Changing a nanobody against toxin CcdB

The target is toxin CcdB from Campylobacterota: MAQFDVYPNPNESSAALFPYLVDITNPLHDDLKLRVVVPLCSDGAAIRHLNPIFTIEGKAVYLSVMDIAGVPASLLSKAPVANLSEKHSEIIDAIDFLLNGF

The starting nanobody, numbered sequentially along its chain, is: QVQLQESGGGLVQPGGSLRLSCAASGFTFSDYDMRWYRQAPGEEREFVAFINSSGDSTNYADSVKGRFTISRDNGKNTLYLQMNSLKPEDTAVYFCVAPFSWLDVSWGQGTQVTVSS

Predicted complex (target, then binder):
């Protein structure tokens, strides 16, 4: 698994609203059994100015920064479907805005 | 125990109107943003409409903009969807959705809307 790999959400009850998780964990932490993920939401109703939009498997999805969470690495057992490393700046800027307001 | 109970579905002719209701209990309704989703036979559930907890911000799928209006009454713990100018492609089961978190999303049982001549 690599930083910014995009995984299907394994929770079937929430997958219609949150179809994907993006792993933002820096590789320096690969020895931990935990990953830090941000859900990708299928509707655009989340926080207006914090929701970068990406296209994953032909679907428009929104980075739900307020739902950032630590999860067991075993939750991410399926193969990733995409990688968002090219969007590194947009992802980091959204997290910075949440934490710092800039 | 969280409960979401939809009502108001039925059979209606093209161009007609329906108003869906969702009665919510088991949580503090006024604290949560709410959504309507729908599912046509053989298709995935799709977003229809969103309303924030206070009711002052809404968003809609492009396919329903200008025809559907989401609203809420926090005093009655009820979510609404006014559906006007209904089309055959609006035929689906409509679900009330309470997304407590990305790990805990509650769905109602759904109410059938059928638009057919």
């Amino acid at each position: 698994m690599a930083q910014f790999d995009v995984y299907p959400n394994p929770n079937e009850s929430s997958a219609a609203l949150f179809p994907y998780l993006v792993d933002i964990t820096n590789p320096l932490h690969d020895d931990l059994k935990l990953r830090v993920v941000v859900p990708l939401c299928s509707d655009g109703a989340a926080i207006r100015h914090l929701n970068p939009i990406f296209t994953i498997e032909g679907k428009a999805v929104y980075l739900s920064v307020m739902d950032i969470a630590g999860v067991p690495a075993s939750l991410l057992s399926k193969a990733p479907v995409a990688n968002l490393s090219e969007k590194h700046s947009e992802i980091i800027d959204a997290i910075d805005f949440l934490l710092n307001g800039f | 125990q969280v409960q979401l109970q939809e009502s108001g579905g039925g059979l209606v002719q093209p161009g007609g109107s329906l108003r869906l209701s969702c009665a919510a209990s088991g949580f503090t309704f006024s604290d949560y943003d709410m959504r309507w989703y729908r599912q046509a036979p053989g298709e995935e559930r799709e977003f229809v409409a969103f309303i924030n907890s206070s009711g002052d911000s809404t968003n809609y799928a492009d396919s329903v903009k200008g025809r559907f209006t989401i609203s809420r009454d926090n005093g009655k713990n009820t979510l609404y969807l006014q559906m006007n100018s209904l089309k055959p492609e609006d035929t689906a089961v409509y679900f009330c959705v309470a997304p407590f978190s990305w790990l805990d999303v509650s769905w109602g049982q759904g109410t059938q809307v059928t638009v057919s001549s």

All structures and binding outcomes here are computed predictions, and none has been tested by experiment.

Trial 1. What does Phe50Gln + Asn59Ser + Leu103Ser do to the starting design? In CDR2, Phe50 rests on target Ala45, and Asn59 grazes target Gly44 and Ala45. In CDR3, the backbone of Leu103 hydrogen-bonds to target Asn11.

Result: Predicted binding is about the same, and the starting design remains the incumbent. Gln50 and Ser59 only brush target Gly44. Ser103 keeps the bond to target Asn11, probably because a backbone bond asks little of the side chain.

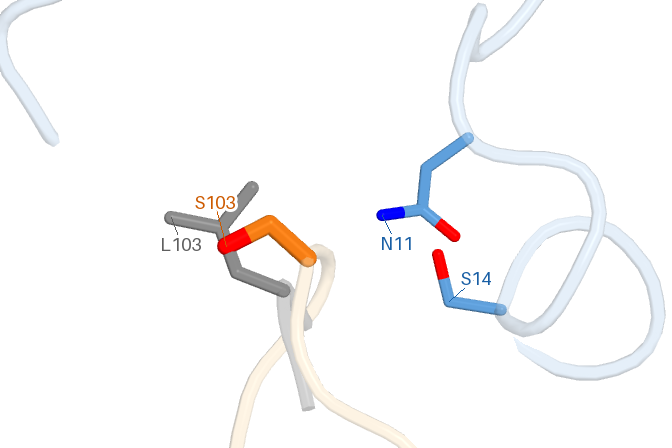
Leu103Ser is shown near target Asn11 and Ser14, with the old side chain gray, the new one orange and target residues blue. Dashes in these pictures mark polar contacts in a single prediction; the description keeps to bonds found in a majority of the models.

Trial 2. Ser101 in CDR3 makes only glancing contact with target Phe18. How does Ser101Phe fare?

Result: The change is predicted to impair binding severely and is dropped. The nanobody can no longer be placed reliably on the target, so there are no new contacts to read. The loop may need a small or polar residue here to hold its shape.

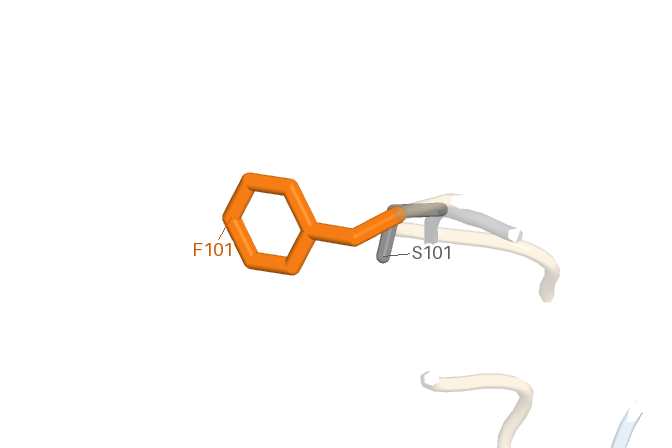
Ser101Phe is shown, with no target residue close enough to draw.

Trial 3. What follows from Asn59Phe + Pro99Tyr + Trp102Arg? Asn59 skims target Gly44 and Ala45, and Pro99 in CDR3 lies against target Leu17. Trp102, also in CDR3, nestles among target Phe18, Leu21, Pro39, Asp67, Ala69 and Val71, and makes a backbone hydrogen bond to target Ser14.

Result: This set is predicted to impair binding greatly, and the incumbent stays. No dependable complex emerges. Putting a charged arginine into the tryptophan's largely hydrophobic patch is a plausible cause, but its effect cannot be separated from the other two changes.

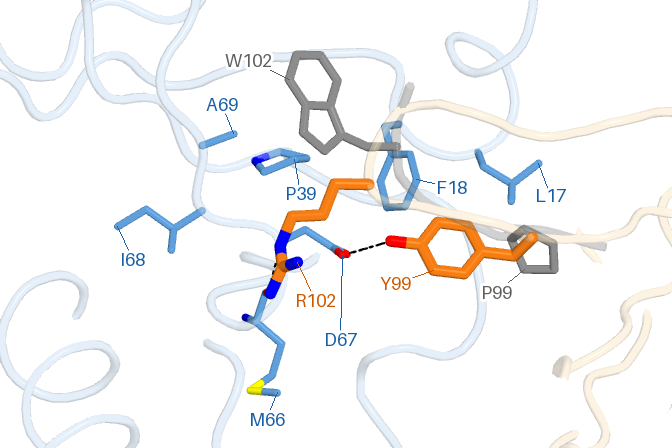
Trp102Arg and Pro99Tyr are shown with target residues including Leu17, Phe18, Pro39, Asp67 and Ala69.

Trial 4. Arg35 in CDR1 touches target Leu17 and forms a salt bridge with target Asp43. Pro99 also meets Leu17, and Ser101 lightly touches target Phe18. What is the effect of Arg35Val + Pro99Phe + Ser101Tyr?

Result: The variant is rejected, as these changes are predicted to impair binding sharply. Its position on the target is uncertain. Valine cannot make the salt bridge, and Tyr101 resembles the phenylalanine of trial 2, so there is more than one likely cause.

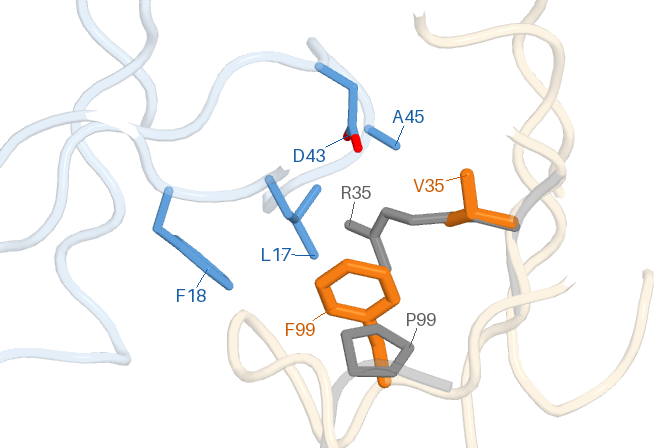
Pro99Phe and Arg35Val are laid onto the earlier design's pose beside target Leu17, Phe18, Asp43 and Ala45.

Trial 5. Pro99 sits against Leu17, a helix residue of the target. What happens with Pro99Ser alone?

Result: Binding is predicted to be essentially unchanged, so the incumbent keeps its proline. Ser99 makes only faint contact with target Leu17 and Phe18. This suggests that neither the proline's rigidity nor its packing is essential.

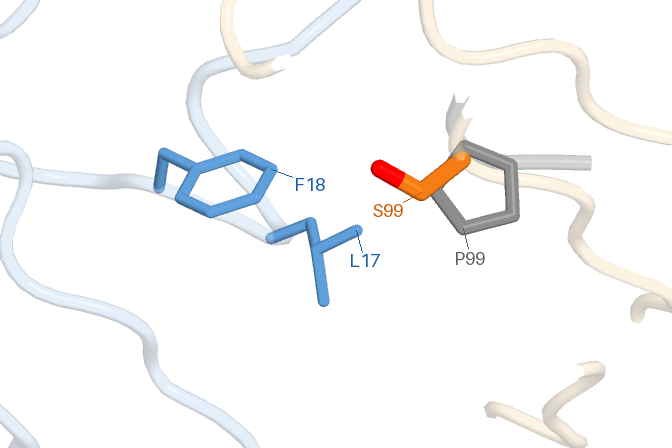
Pro99Ser is shown with target Leu17 and Phe18.

Trial 6. Val105 in CDR3 fits against target Ser14, Leu17 and Phe18. How does Val105Ile compare with the incumbent?

Result: Isoleucine is predicted to impair binding, and valine stays. The variant has no trustworthy bound arrangement. Both side chains are hydrophobic and branched, so the likely inference is that this spot has little room for an extra carbon.

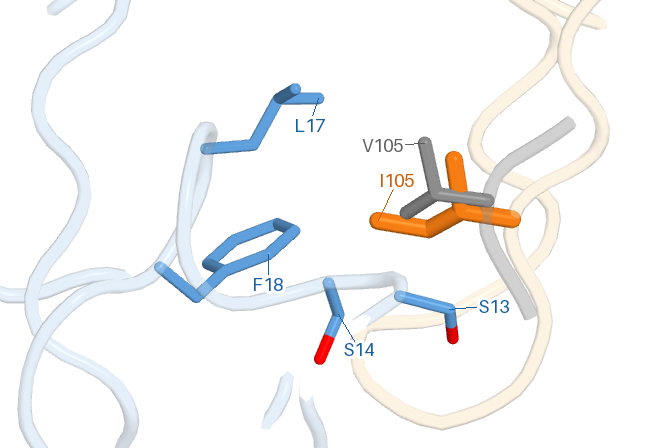
Val105Ile is shown with target Ser13, Ser14, Leu17 and Phe18.

Trial 7. What does Ser101Met do, replacing the serine at the edge of target Phe18 with a long, flexible side chain?

Result: It is predicted to impair binding heavily and is discarded. The modelled nanobody finds no clear placement. With methionine faring as badly as phenylalanine, the trouble seems to be added bulk or the lost hydroxyl, and is not specific to an aromatic ring.

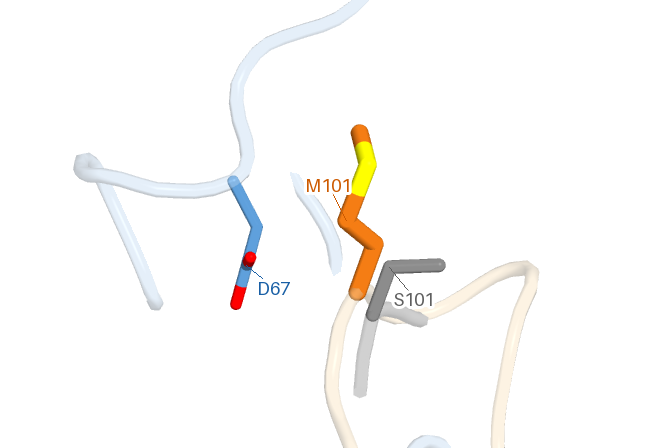
Ser101Met is shown with target Asp67.

Trial 8. Binder Asn59 just reaches Gly44 and Ala45 in a target loop. What comes of Asn59Lys?

Result: Predicted binding holds roughly level, and the incumbent stands. The new lysine lies along target Gly44 and hydrogen-bonds to its backbone. That bond may only repay the cost of ordering a long side chain and drawing it out of water.

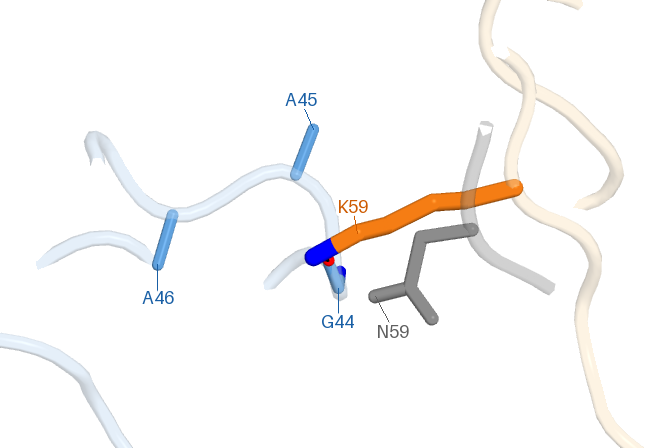
Asn59Lys is shown with target Gly44, Ala45 and Ala46.

Trial 9. Ser53 in CDR2 has no lasting contact with the target, Pro99 leans on target Leu17, and Leu103 bonds through its backbone to target Asn11. How does Ser53Lys + Pro99Arg + Leu103Glu turn out?

Result: Together the changes are predicted to improve binding greatly, and all three enter the new incumbent. Arg99 contacts target Phe18 and forms a salt bridge with target Asp67. Glu103 retains the backbone bond, while Lys53 makes no steady contact. Binder Arg35 gains a hydrogen bond to the backbone of target Asp43, and framework Tyr37 now touches target Ala16, though binder Val105 loses its contact with Phe18. The new salt bridge may contribute, but no single change can be given the credit.

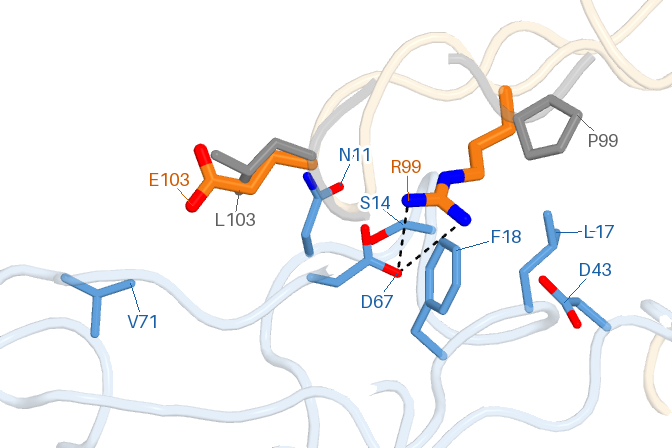
Pro99Arg and Leu103Glu are shown with target residues including Asn11, Leu17, Phe18 and Asp67.

Trial 10. In the incumbent, Arg35 lies against target Leu17 and holds target Asp43 by packing, a salt bridge and a hydrogen bond to its backbone. What does Arg35Tyr do?

Result: This change is predicted to impair binding, so arginine is retained. Tyr35 still meets Leu17 but no longer engages Asp43. In the framework, Tyr37 loses a bond to the backbone of target Ser42, and Phe47 loses contact with target Gly44. The acidic loop residue appears to need a positive partner, which tyrosine cannot supply.

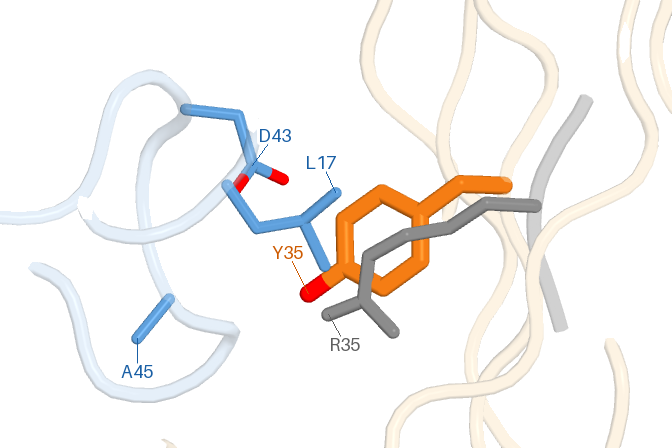
Arg35Tyr is shown with target Leu17, Asp43 and Ala45.

Trial 11. What is the outcome of Phe29Ile + Asp33Asn + Ser57Val + Arg99Glu? Phe29 and Asp33 in CDR1 and Ser57 in CDR2 have no consistent target contacts. Arg99 touches target Phe18 and pairs with target Asp67.

Result: The combination is predicted to improve binding and becomes the incumbent. Glu99 lies against target Leu17 and Phe18, although its negative charge is close to that of Asp67. The other three new residues make no steady contact. Binder Tyr37 now hydrogen-bonds to target Ser42 and Asp43, and binder Phe47 reaches target Ala45, while the Arg35 and Tyr37 contacts gained in trial 9 disappear. The contacts do not clearly explain the gain, but they indicate that the salt bridge to Asp67 is dispensable.

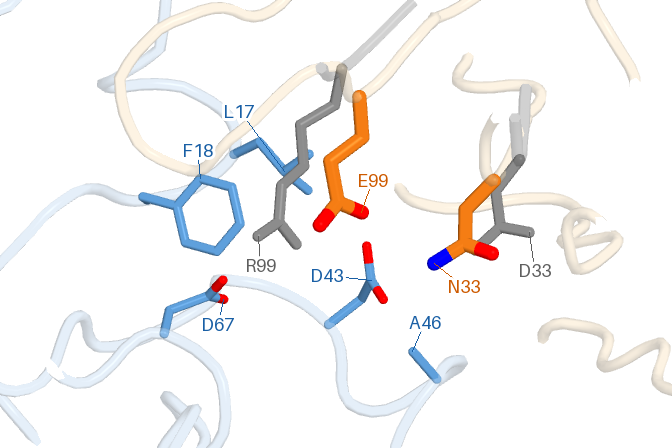
Arg99Glu and Asp33Asn are shown with target Leu17, Phe18, Asp43, Ala46 and Asp67.

Trial 12. Arg35 meets target Leu17 and pairs with target Asp43, and Asn59 now rests on target Ala45. Ser101 grazes target Phe18, and the Glu103 backbone bonds to target Asn11. How does Arg35Lys + Asn59Asp + Ser101Met + Glu103Thr fare?

Result: The incumbent stays, because the set is predicted to impair binding severely. No reliable model of the complex is obtained. Ser101Met was damaging alone and could account for this, so little is learned about whether lysine can stand in for Arg35.

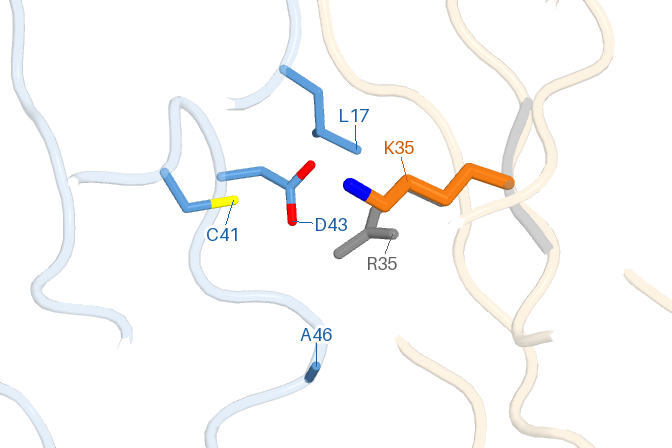
Arg35Lys is laid onto the earlier design's pose near target Leu17, Cys41, Asp43 and Ala46.

Trial 13. Asn33 in CDR1 has no stable contact with the target. What happens with Asn33Leu?

Result: Leucine is predicted to impair binding and is not kept. It makes no steady contact either, and framework Trp107 gains a hydrogen bond to the backbone of target Ser13, so the contacts do not explain the loss. A polar residue may suit this part of CDR1 better.

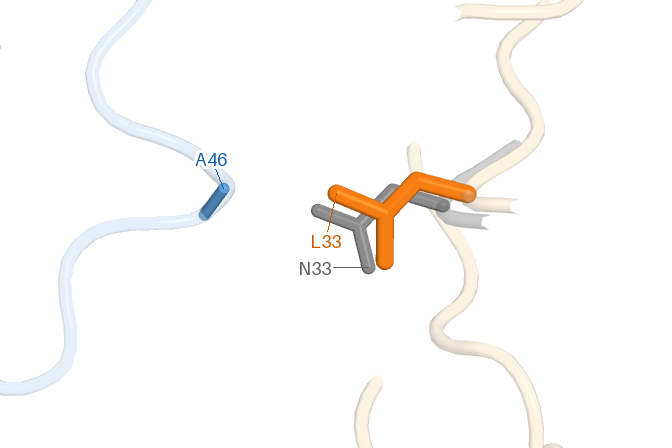
Asn33Leu is shown with target Ala46.

Trial 14. What does Asn59Ile + Glu99Phe + Val105Gln do? Asn59 contacts target Ala45, Glu99 and Val105 both lie against target Leu17 and Phe18, and Val105 also meets target Ser14.

Result: These changes are predicted to impair binding greatly, and none is carried forward. How the variant would sit on the target is unresolved. Glutamine is longer and more polar than valine, at a position where even isoleucine was unfavorable. That makes it a reasonable suspect, though the other changes may share the blame.

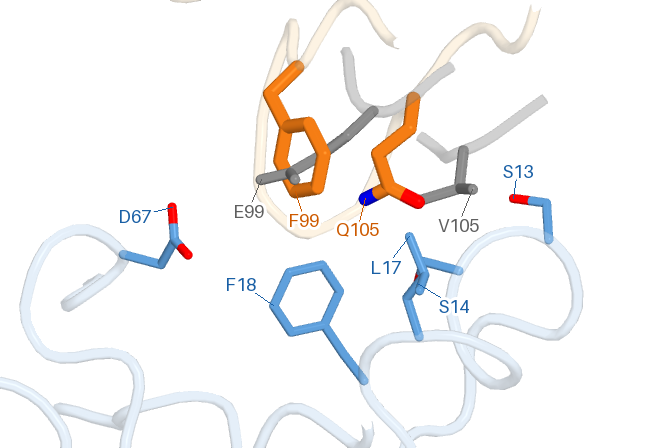
Val105Gln and Glu99Phe are shown with target Ser13, Ser14, Leu17, Phe18 and Asp67.

Trial 15. Arg35 touches target Leu17 and bridges to target Asp43, Glu99 contacts target Leu17 and Phe18 near Asp67, and Ser101 skims Phe18. What follows from Arg35Glu + Glu99Asp + Ser101Leu?

Result: The trio is predicted to impair binding sharply, leaving the incumbent in place. There is no convincing bound structure to inspect. Glu35 would be expected to repel target Asp43, and Leu101 again puts bulk in place of serine, but neither effect is isolated here.

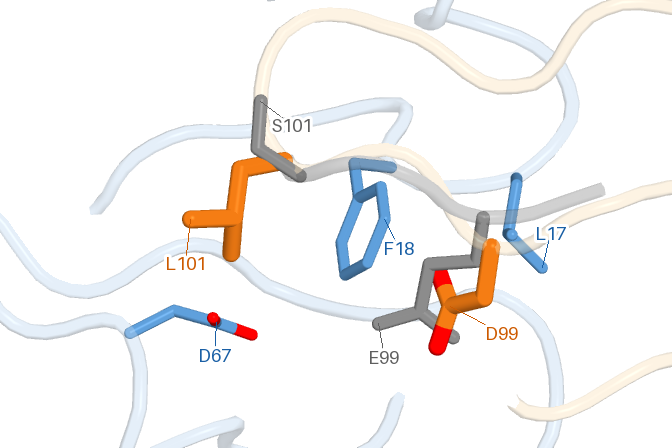
Glu99Asp and Ser101Leu are laid onto the earlier design's pose beside target Leu17, Phe18 and Asp67.

Trial 16. Tyr32 in CDR1 makes no persistent contact with the target. What is the effect of Tyr32Ala?

Result: The change is predicted to improve binding, and the variant takes over as incumbent. Ala32 has no steady contact either, and binder Tyr37 loses its hydrogen bond to target Ser42, so the contacts leave the gain unexplained. Removing the ring might let the binding loops settle more favorably.

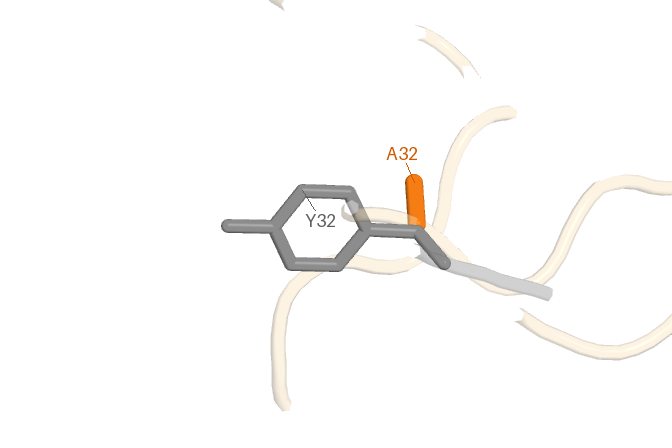
Tyr32Ala is shown, with no target residue near enough to draw.

Trial 17. In the current incumbent, Val57 in CDR2 rests against Arg48 in a target loop. How does Val57Gly compare?

Result: Little difference in binding is predicted, and valine is kept. Gly57 has no steady target contact, which suggests that the touch on Arg48 adds little.

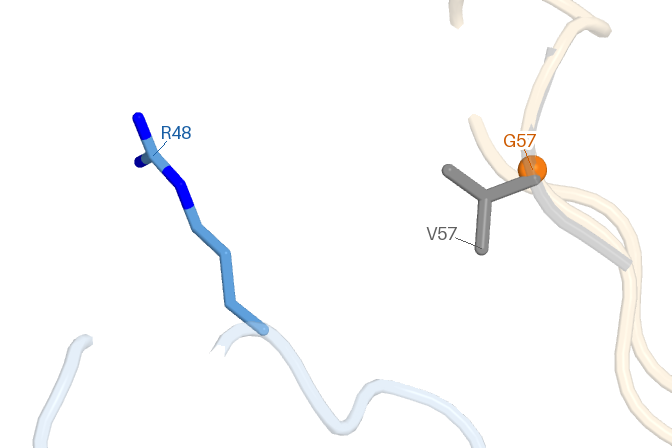
Val57Gly is shown with target Arg48.

The best design overall is the one from trial 16, which is predicted to bind far better than the start. It carries Phe29Ile + Tyr32Ala + Asp33Asn + Ser53Lys + Ser57Val + Pro99Glu + Leu103Glu.

Its sequence is: QVQLQESGGGLVQPGGSLRLSCAASGFTISDANMRWYRQAPGEEREFVAFINKSGDVTNYADSVKGRFTISRDNGKNTLYLQMNSLKPEDTAVYFCVAEFSWEDVSWGQGTQVTVSS

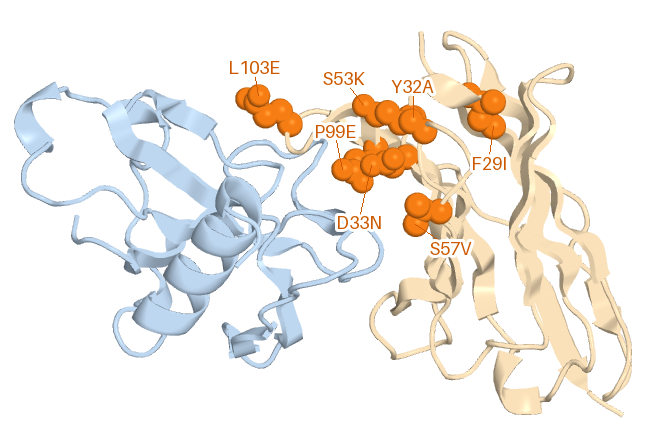
The whole final complex is shown with the target pale blue, the binder pale orange and the side chains that differ from the start as orange spheres.

The predictions favor a binder that covers the target's hydrophobic surface with CDR3 and grips the loop around target Asp43. On the hydrophobic side, binder Trp102 spreads a large aromatic ring across target Phe18, Leu21, Pro39, Ala69 and Val71, although its role is inferred from its contacts and one combined trial. Binder Val105 supplies a compact hydrophobic side chain against target Leu17 and Phe18. At the loop, binder Arg35 offers Asp43 a positive charge and Tyr37 offers it a hydrogen bond, while binder Phe47 and Phe50 lie against target Ala45.

Other binder positions look more forgiving. Position 103 bonds through its backbone and accommodates leucine, serine or glutamate. Position 99 accommodates proline, serine, arginine or glutamate, while aromatic residues and aspartate there appear only in unfavorable combinations. Adding a contact at 59 or removing one at 57 makes little predicted difference. Residues without steady contacts still matter, with alanine favored over tyrosine at 32 and asparagine over leucine at 33.

The predictions argue against replacing binder Ser101 with a bulky hydrophobic residue, enlarging Val105, giving up the salt bridge made by Arg35 and, less certainly, putting a charge in place of Trp102.